Researcher: Which surface of the target, a gammaproteobacterial 5-formyltetrahydrofolate cyclo-ligase, does this 67-residue minibinder cover?

Target sequence: MNTQKRQQIRTEIRKIRANLTALQQHQAEQSVTQHALNLIEQRQAKNIALYFSFDGEISTKALIQSLWMQNKNVYLPVLHPFTKHYLLFLRYLPDTPMKQNQFGIWEPKLNVQNVLPLNELDILFTPLVAFDKKGNRLGMGGGFYDRTLQNWQNKSFIPVGLAYQCQQVENLPTEHWDVPLFDILVG

Starting binder: QKYYNPDGDYTEEELKELFQALKKHFISRGIKTLLIDPEDEDYEEILEELEGEEDPEIFFFIYDKLQ

The predicted pose of the binder on its target:
């Protein structure tokens, strides 16, 4: 059964990631930011969803600042008020009111006028714990991004992972319904 | 409680208003909406069956409580 193997990988990688130095984190953030900006330009993307880094995830702070400077629209995930395990994506600006959700993660206060439907999104930068060279991804196990990413190949956006090099594993145990991301940008 | 409400932030009346506002918002942007009861025993199967459609924004709602 893959459940125990997947959890062991999560635990191991989160431990390794937590031991990165500030210099390693900074260099990786700068590298990933440049890769992400190149992809955004290539795709002429305007509506970009990301996440606030949590639990040692690679920082998106520099990318968000750059996107604002380029007049791109930035969106952050919010727990769906009606749909368990689903996310809404809300416009994020420097003055956007924020709150912490039940998981302790910062999110925009829900304002319906700021919600972007998924079919208007161009790129969804996706958090992950581990990935392999085949493009498979392992998340935290809550299922939120798994639901959002269902059938992404039929949708308007591409899902792109952001990761440190240390998050790469040789072979992720996968289920036959898993779908690889469009790409994973490694810092 | 029969309603999702992940942070406990909303009263039942606020949930009704929020649902109508969100539904209207998606419809005004040309988005097809589907209503699925999250307490339905077939919930996960229903979500899987939506694979292959133009991807409607799915949000859940206890129908009889919010109508």
């Amino acid at each position: 059964m893959n459940t125990q193997k997947r959890q062991q990988i999560r635990t191991e990688i989160r431990k390794i990631r937590a031991n990165l130095t500030a210099l390693q984190q900074h260099q990786a953030e700068q590298s990933v930011t440049q890769h992400a900006l190149n992809l955004i330009e290539q795709r002429q993307a305007k509506n970009i969803a990301l996440y606030f880094s949590f639990d040692g995830e690679i920082s998106t702070k520099a990318l968000i600042q750059s996107l604002w400077m380029q007049n791109k629209n930035v969106y952050l995930p919010v727990l769906h008020p009606f749909t368990k395990h689903y996310l809404l994506f809300l416009r994020y600006l420097p003055d956007t009111p924020m709150k912490q959700n039940q998981f302790g993660i910062w999110e925009p206060k829900l304002n319906v006028q700021n919600v972007l439907p998924l079919n208007e999104l161009d790129i969804l930068f996706t958090p992950l714990v581990a990935f392999d060279k085949k493009g498979n991804r392992l998340g935290m196990g809550g299922g939120f991004y798994d639901r959002t990413l269902q059938n992404w190949q039929n949708k308007s956006f591409i899902p792109v992972g952001l990761a440190y090099q240390c998050q790469q594993v040789e072979n992720l145990p996968t289920e036959h319904w898993d779908v690889p991301l469009f790409d994973i940008l490694v810092g | 409680q029969k309603y999702y409400n992940p942070d406990g932030d909303y009263t039942e009346e606020e949930l009704k208003e929020l649902f109508q506002a969100l539904k209207k918002h998606f419809i005004s942007r040309g988005i097809k909406t589907l209503l699925i009861d999250p307490e339905d025993e077939d919930y996960e199967e229903i979500l899987e069956e939506l694979e292959g459609e133009e991807d409607p924004e799915i949000f859940f709602f206890i129908y009889d409580k919010l109508q």

Modeller: It covers the target's loop from His80 to Lys84, a largely hydrophobic stretch from Leu110 to Pro117, and polar residues nearby, including Lys99 and Glu120. All structures and outcomes here are computed, and none is confirmed by experiment. Each variant is compared with the parent, the best design so far.

Researcher: What does L50M do? The binder's Leu50, in helix 2, has no stable contact with the target.

Modeller: Predicted binding is essentially unchanged, so the parent stays. Methionine makes no lasting contact either, and exchanging similar hydrophobic side chains away from the interface probably matters little.

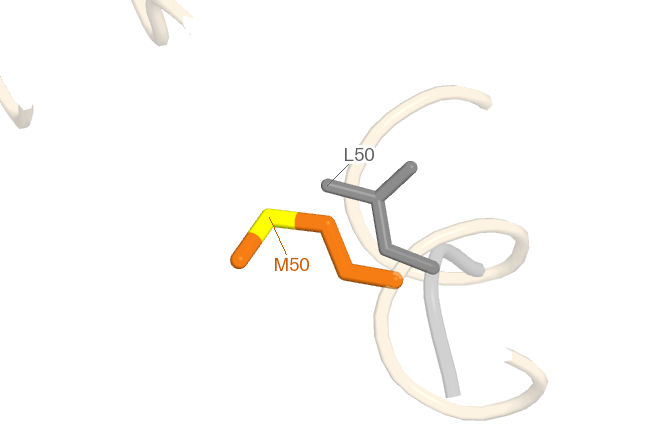
L50M, with no target residue near enough to draw; close-ups show old side chains in gray, new ones in orange and target residues in blue. These views use one predicted model apiece and draw its polar contacts as dashes; the text counts only contacts that most of the models share.

Researcher: And I58E? Ile58, in the binder's helix 3, only grazes the target's His80 and Thr83.

Modeller: This variant is a poorer predicted binder and is dropped. Glutamate finds no stable partner, the pose shifts, and the binder's Phe59 leaves the target's His80. A charge here may disturb how helix 3 sits.

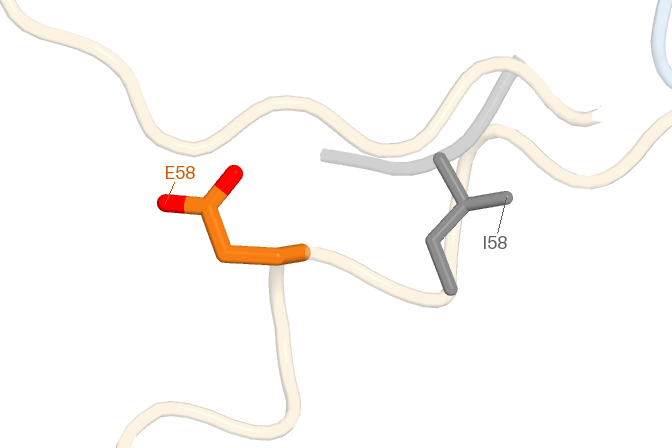
I58E, with the old binder overlaid on the new pose and no target residue close enough to draw.

Researcher: What about P6T+P38L+L47R? The binder's Pro6, in the N-terminal loop, rests on the target's Leu79 and Pro81. Its Pro38, in another loop, has no stable contact, and Leu47, in helix 2, brushes the target's Tyr86.

Modeller: Together they make a poorer predicted binder and are discarded. None of the new side chains holds a contact, the pose moves, and the binder's Asp7 loses the target's Asn101 and Gln102. The N-terminal loop may loosen, but no single replacement can be blamed.

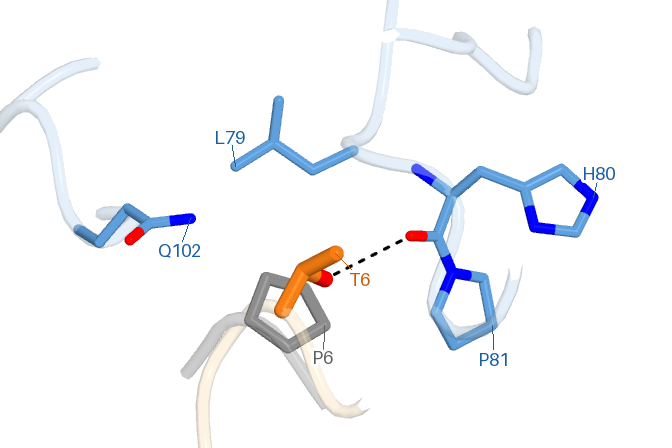
P6T, with the target's Leu79, His80, Pro81 and Gln102.

Researcher: How does Y4A fare? Tyr4, in the binder's N-terminal loop, lies along the target's Pro81, Phe82, Thr83 and Lys84.

Modeller: It is a comparable predicted binder, and the parent remains. Alanine still touches the target's Phe82 and Lys84, while the binder's Tyr3 now meets Phe82, perhaps compensating for the missing ring.

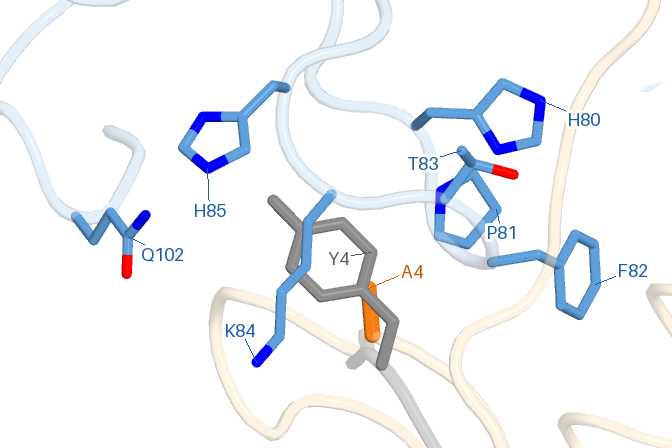
Y4A, with the target's His80 through His85 and Gln102.

Researcher: What happens with R29A? Arg29, in the binder's helix 1, lies against the target's Pro117 and forms a salt bridge with its Glu120.

Modeller: The result is a far poorer predicted binder, which is not kept. No reliable pose emerges, so new contacts cannot be read. Alanine has neither arginine's reach nor its charge, suggesting that this pairing anchors the helix.

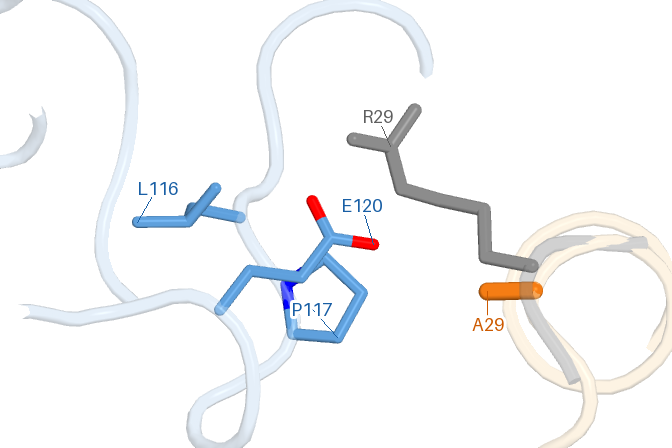
R29A, with the target's Leu116, Pro117 and Glu120.

Researcher: And F19Y+L47F+E51R? The binder's Phe19, in helix 1, touches the target's Phe82. In helix 2, Leu47 skims the target's Tyr86, and Glu51 meets the target's Asn151.

Modeller: The prediction hardly moves, leaving the parent in place. Tyr19 keeps the old contact, Phe47 reaches the target's Thr83 and Tyr86, and Arg51 meets the target's Tyr86 and Gln150. Helix 3 gives up some contacts, so gains and losses may cancel.

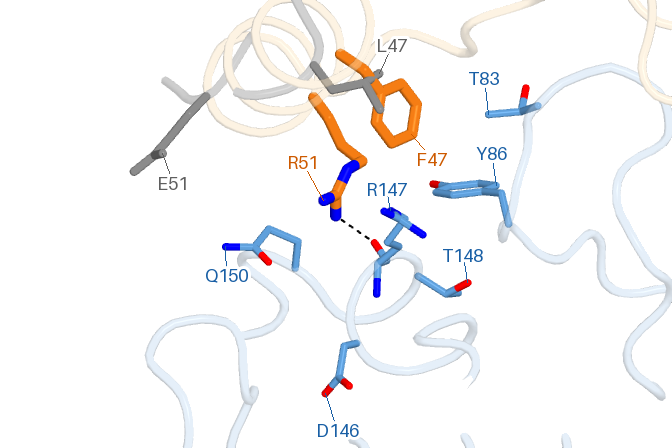
E51R+L47F, with the old binder overlaid on the new pose and the target's Thr83, Tyr86, Arg147 and Gln150 among the residues drawn.

Researcher: What does P6L do, at the binder proline that rests on the target's Leu79 and Pro81?

Modeller: This is neither a better nor a poorer predicted binder, and it is not adopted. Leucine retains only the target's Pro81, and neighbouring loop contacts thin out. Proline's rigidity seems dispensable, at least with leucine in its place.

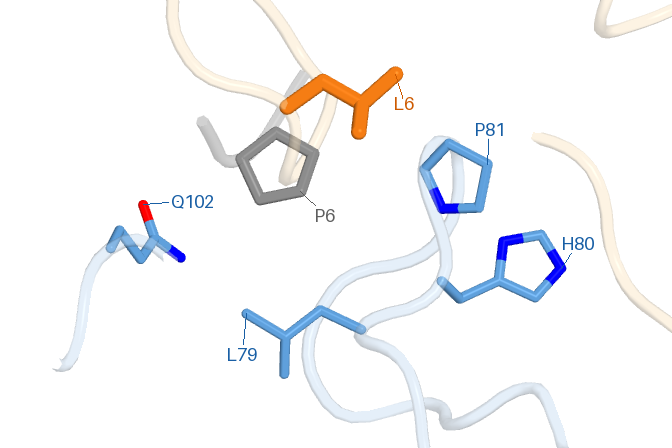
P6L, with the target's Leu79, His80, Pro81 and Gln102.

Researcher: What about R29I, replacing the binder arginine that contacts the target's Pro117 and Glu120?

Modeller: Isoleucine gives a poorer predicted binder, so arginine stays. Again the pose is too uncertain to interpret. Hydrophobic bulk apparently cannot stand in for a long, positive side chain that reaches the target's glutamate.

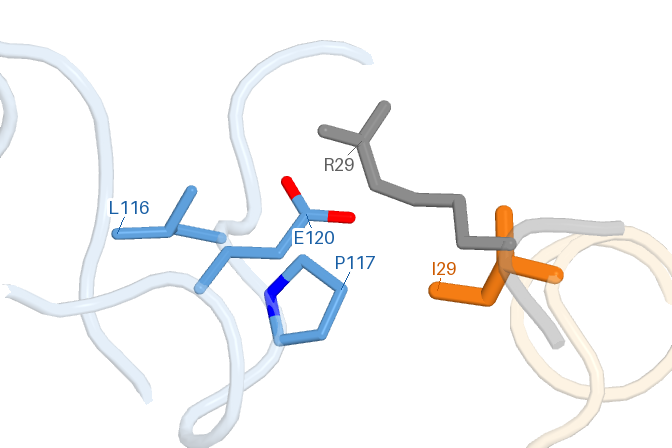
R29I, with the target's Leu116, Pro117 and Glu120.

Researcher: How about F61K? Phe61, in the binder's helix 3, makes only glancing contact with the target's Phe82.

Modeller: This variant is a far better predicted binder and becomes the parent. Lysine lies against the target's Thr83, and the pose shifts. The binder's Tyr3 and Pro56 now touch the target's Phe82, and its Thr33 hydrogen-bonds to the target's Asn119, while its Ile31 and Glu57 leave the target's Pro117. The benefit may come from this reseating more than from lysine's own contact.

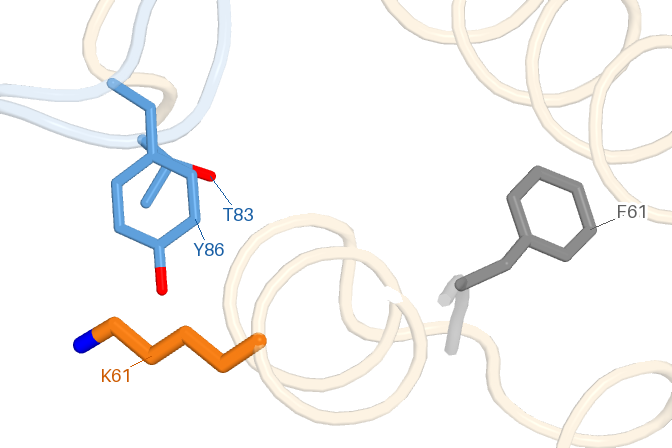
F61K, with the old binder overlaid on the new pose and the target's Thr83 and Tyr86.

Researcher: And D7N+L34G+D42N, all in binder loops? Asp7 forms a salt bridge with the target's Lys99, touches its Asn101 and hydrogen-bonds to its Gln102 backbone, with its like-charged Glu107 nearby. The binder's Leu34 grazes the target's Asn119, and Asp42 has no stable contact.

Modeller: The combination is a better predicted binder, and all three replacements carry forward. Asn7 gives up the salt bridge, keeps the other contacts and hydrogen-bonds to the target's Glu107. Gly34 and Asn42 have no lasting partners, and Lys61 leaves the target's Thr83. Trading repulsion for a hydrogen bond could help, but that replacement is not isolated.

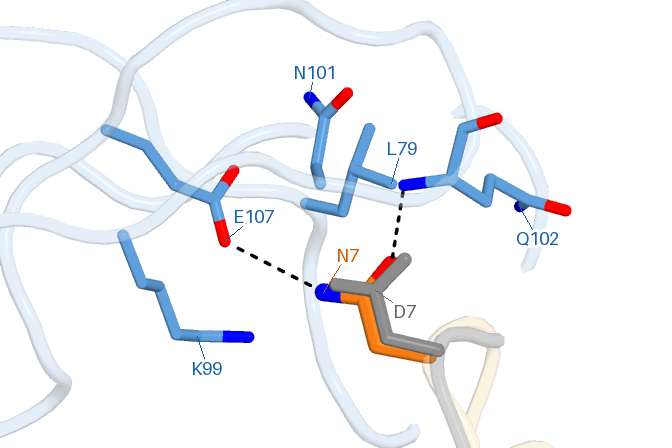
D7N, with the target's Leu79, Lys99, Asn101, Gln102 and Glu107.

Researcher: What comes of L18A+T33A+P56D? In the binder's helix 1, Leu18 nestles against the target's Pro81, Phe82 and Leu110, and Thr33 touches the target's Glu120. Pro56, in helix 3, meets the target's Phe82.

Modeller: A much poorer predicted binder results, and the parent stands. Ala18 reaches only the target's Phe82, and Ala33 loses its contact. Asp56 keeps its partner and adds a hydrogen bond to the target's Thr83. Shrinking Leu18 plausibly leaves a hydrophobic gap, though the other replacements may contribute.

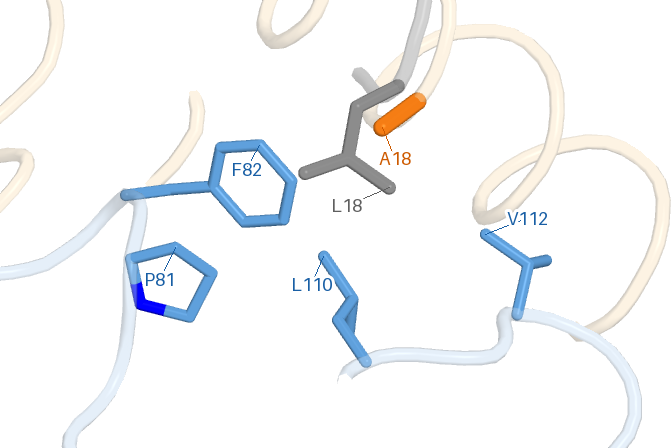
L18A, with the target's Pro81, Phe82, Leu110 and Val112.

Researcher: And F19L, where the binder's helix 1 phenylalanine touches the target's Phe82?

Modeller: It is an equivalent predicted binder and is not taken up. Leucine maintains the contact, as tyrosine does, so a sizeable hydrophobic surface seems sufficient, aromatic or not.

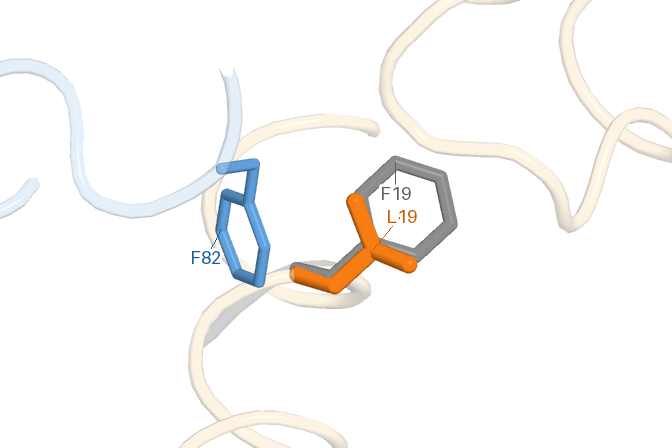
F19L, with the target's Phe82.

Researcher: What about N7D+H25Y+Y63L? The binder's Asn7 contacts the target's Asn101, Gln102 and Glu107. His25, in helix 1, lies on the target's Val112, Gln113 and Val115, hydrogen-bonding to both valine backbones. Tyr63, in helix 3, touches the target's Pro117.

Modeller: Predicted binding stays level, and the parent is retained. Asp7 regains both the salt bridge to the target's Lys99 and the nearby like charge. Tyr25 preserves the packing and the hydrogen bond to the target's Val115, while Leu63 loses contact. Restoring aspartate has no evident cost in this combination, which weakens the case that Asn7 alone explains the earlier gain.

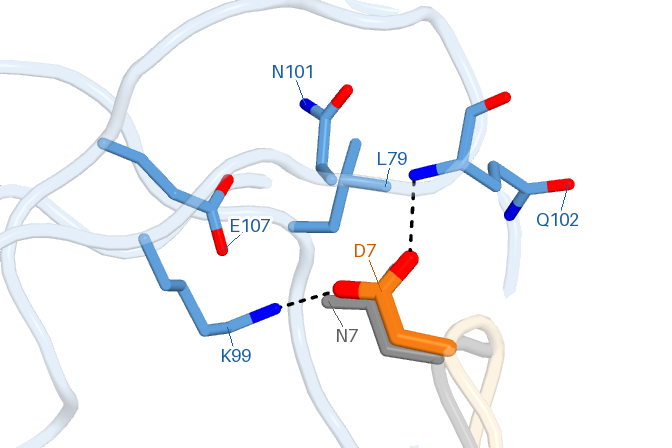
N7D, with the target's Leu79, Lys99, Asn101, Gln102 and Glu107.

Researcher: What does Q67E do? The binder's C-terminal Gln67 just brushes the target's Asn154.

Modeller: The prediction shows no real difference, so glutamine stays. Glutamate makes no stable contact, and the chain end probably contributes little either way.

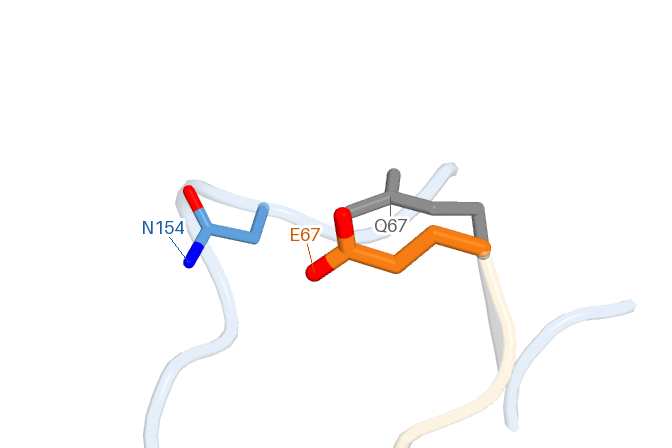
Q67E, with the target's Asn154.

Researcher: And D9W+L18D+F60Q? Asp9, in the binder's N-terminal loop, forms a salt bridge with the target's Lys99. Leu18 sits against the target's Pro81, Phe82 and Leu110, and Phe60, in helix 3, against the target's His80.

Modeller: This makes a far poorer predicted binder and is set aside. Trp9 spreads over the target's Lys99 to Asn101 and Glu107, without the salt bridge, and Gln60 moves to the target's Tyr86. Asp18 loses the target's Pro81 and puts a charge beside its Phe82 and Leu110. Burying that charge is probably costly. Both variants that remove Leu18 fare badly, although neither isolates it.

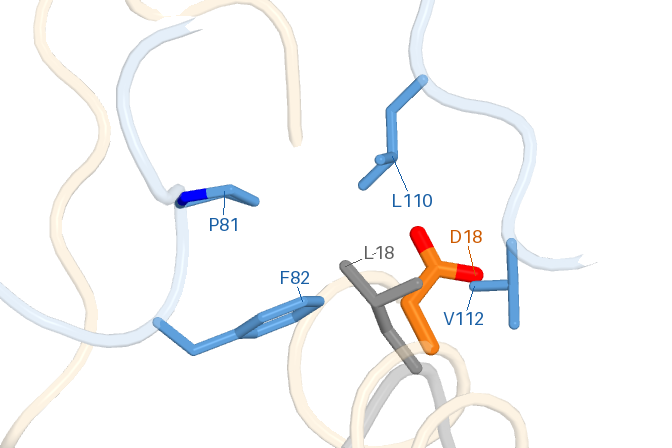
L18D, with the target's Pro81, Phe82, Leu110 and Val112.

Researcher: How does Y3F+L22F+H25K fare? The binder's loop residue Tyr3 touches the target's Phe82. In helix 1, Leu22 meets the target's Phe82, Val112 and Val115, and His25 hydrogen-bonds to those valines' backbones.

Modeller: The variant is a much poorer predicted binder, so the parent holds. Phe3 keeps its contact, and Phe22 additionally reaches the target's Leu88 and Leu110. Lys25 swaps the valine hydrogen bonds for one to the target's Gln113 backbone, and the binder's Leu18 loses the target's Pro81. Crowding by the larger ring or the lost hydrogen bonds could be responsible.

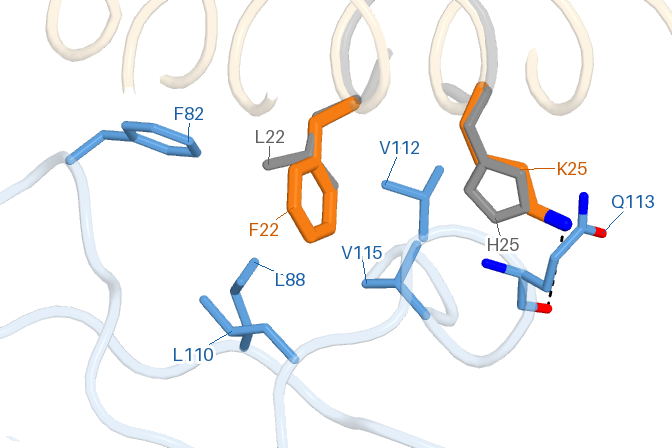
L22F+H25K, with the target's Phe82, Leu88, Leu110, Val112, Gln113 and Val115.

Researcher: Which design is best overall?

Modeller: The one carrying D7N+L34G+D42N+F61K, a far better predicted binder than the start, with a confidently modelled interface.

Final binder: QKYYNPNGDYTEEELKELFQALKKHFISRGIKTGLIDPEDENYEEILEELEGEEDPEIFFKIYDKLQ

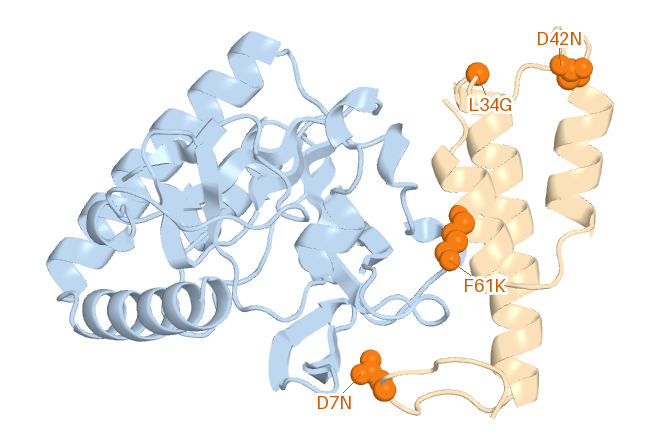
The final complex, with the target in pale blue, the binder in pale orange and side chains that differ from the start as orange spheres.

Researcher: So what does this target want from a binder?

Modeller: The predictions favor a hydrophobic face on helix 1, with the binder's Leu15, Leu18, Phe19 and Leu22 gathered around the target's Phe82. Binder position 19 accepts leucine or tyrosine, while leucine looks safest at 18 and 22. Further along, they favor a ring at 25 that hydrogen-bonds to the target's Val115 backbone and, most clearly, arginine at 29 facing the target's Glu120.

In the binder's helix 3, lysine is strongly preferred to phenylalanine at 61, possibly for the pose it allows. The N-terminal loop tolerates smaller or different side chains at 4 and 6. Asparagine at 7 suits the target's Glu107, though its separate benefit is unproven, and Asp9 pairs with the target's Lys99.

The predictions argue against alanine or isoleucine at binder position 29 and glutamate at 58. On evidence from combined replacements only, they also discourage a small or charged residue at 18, and phenylalanine at 22 together with lysine at 25.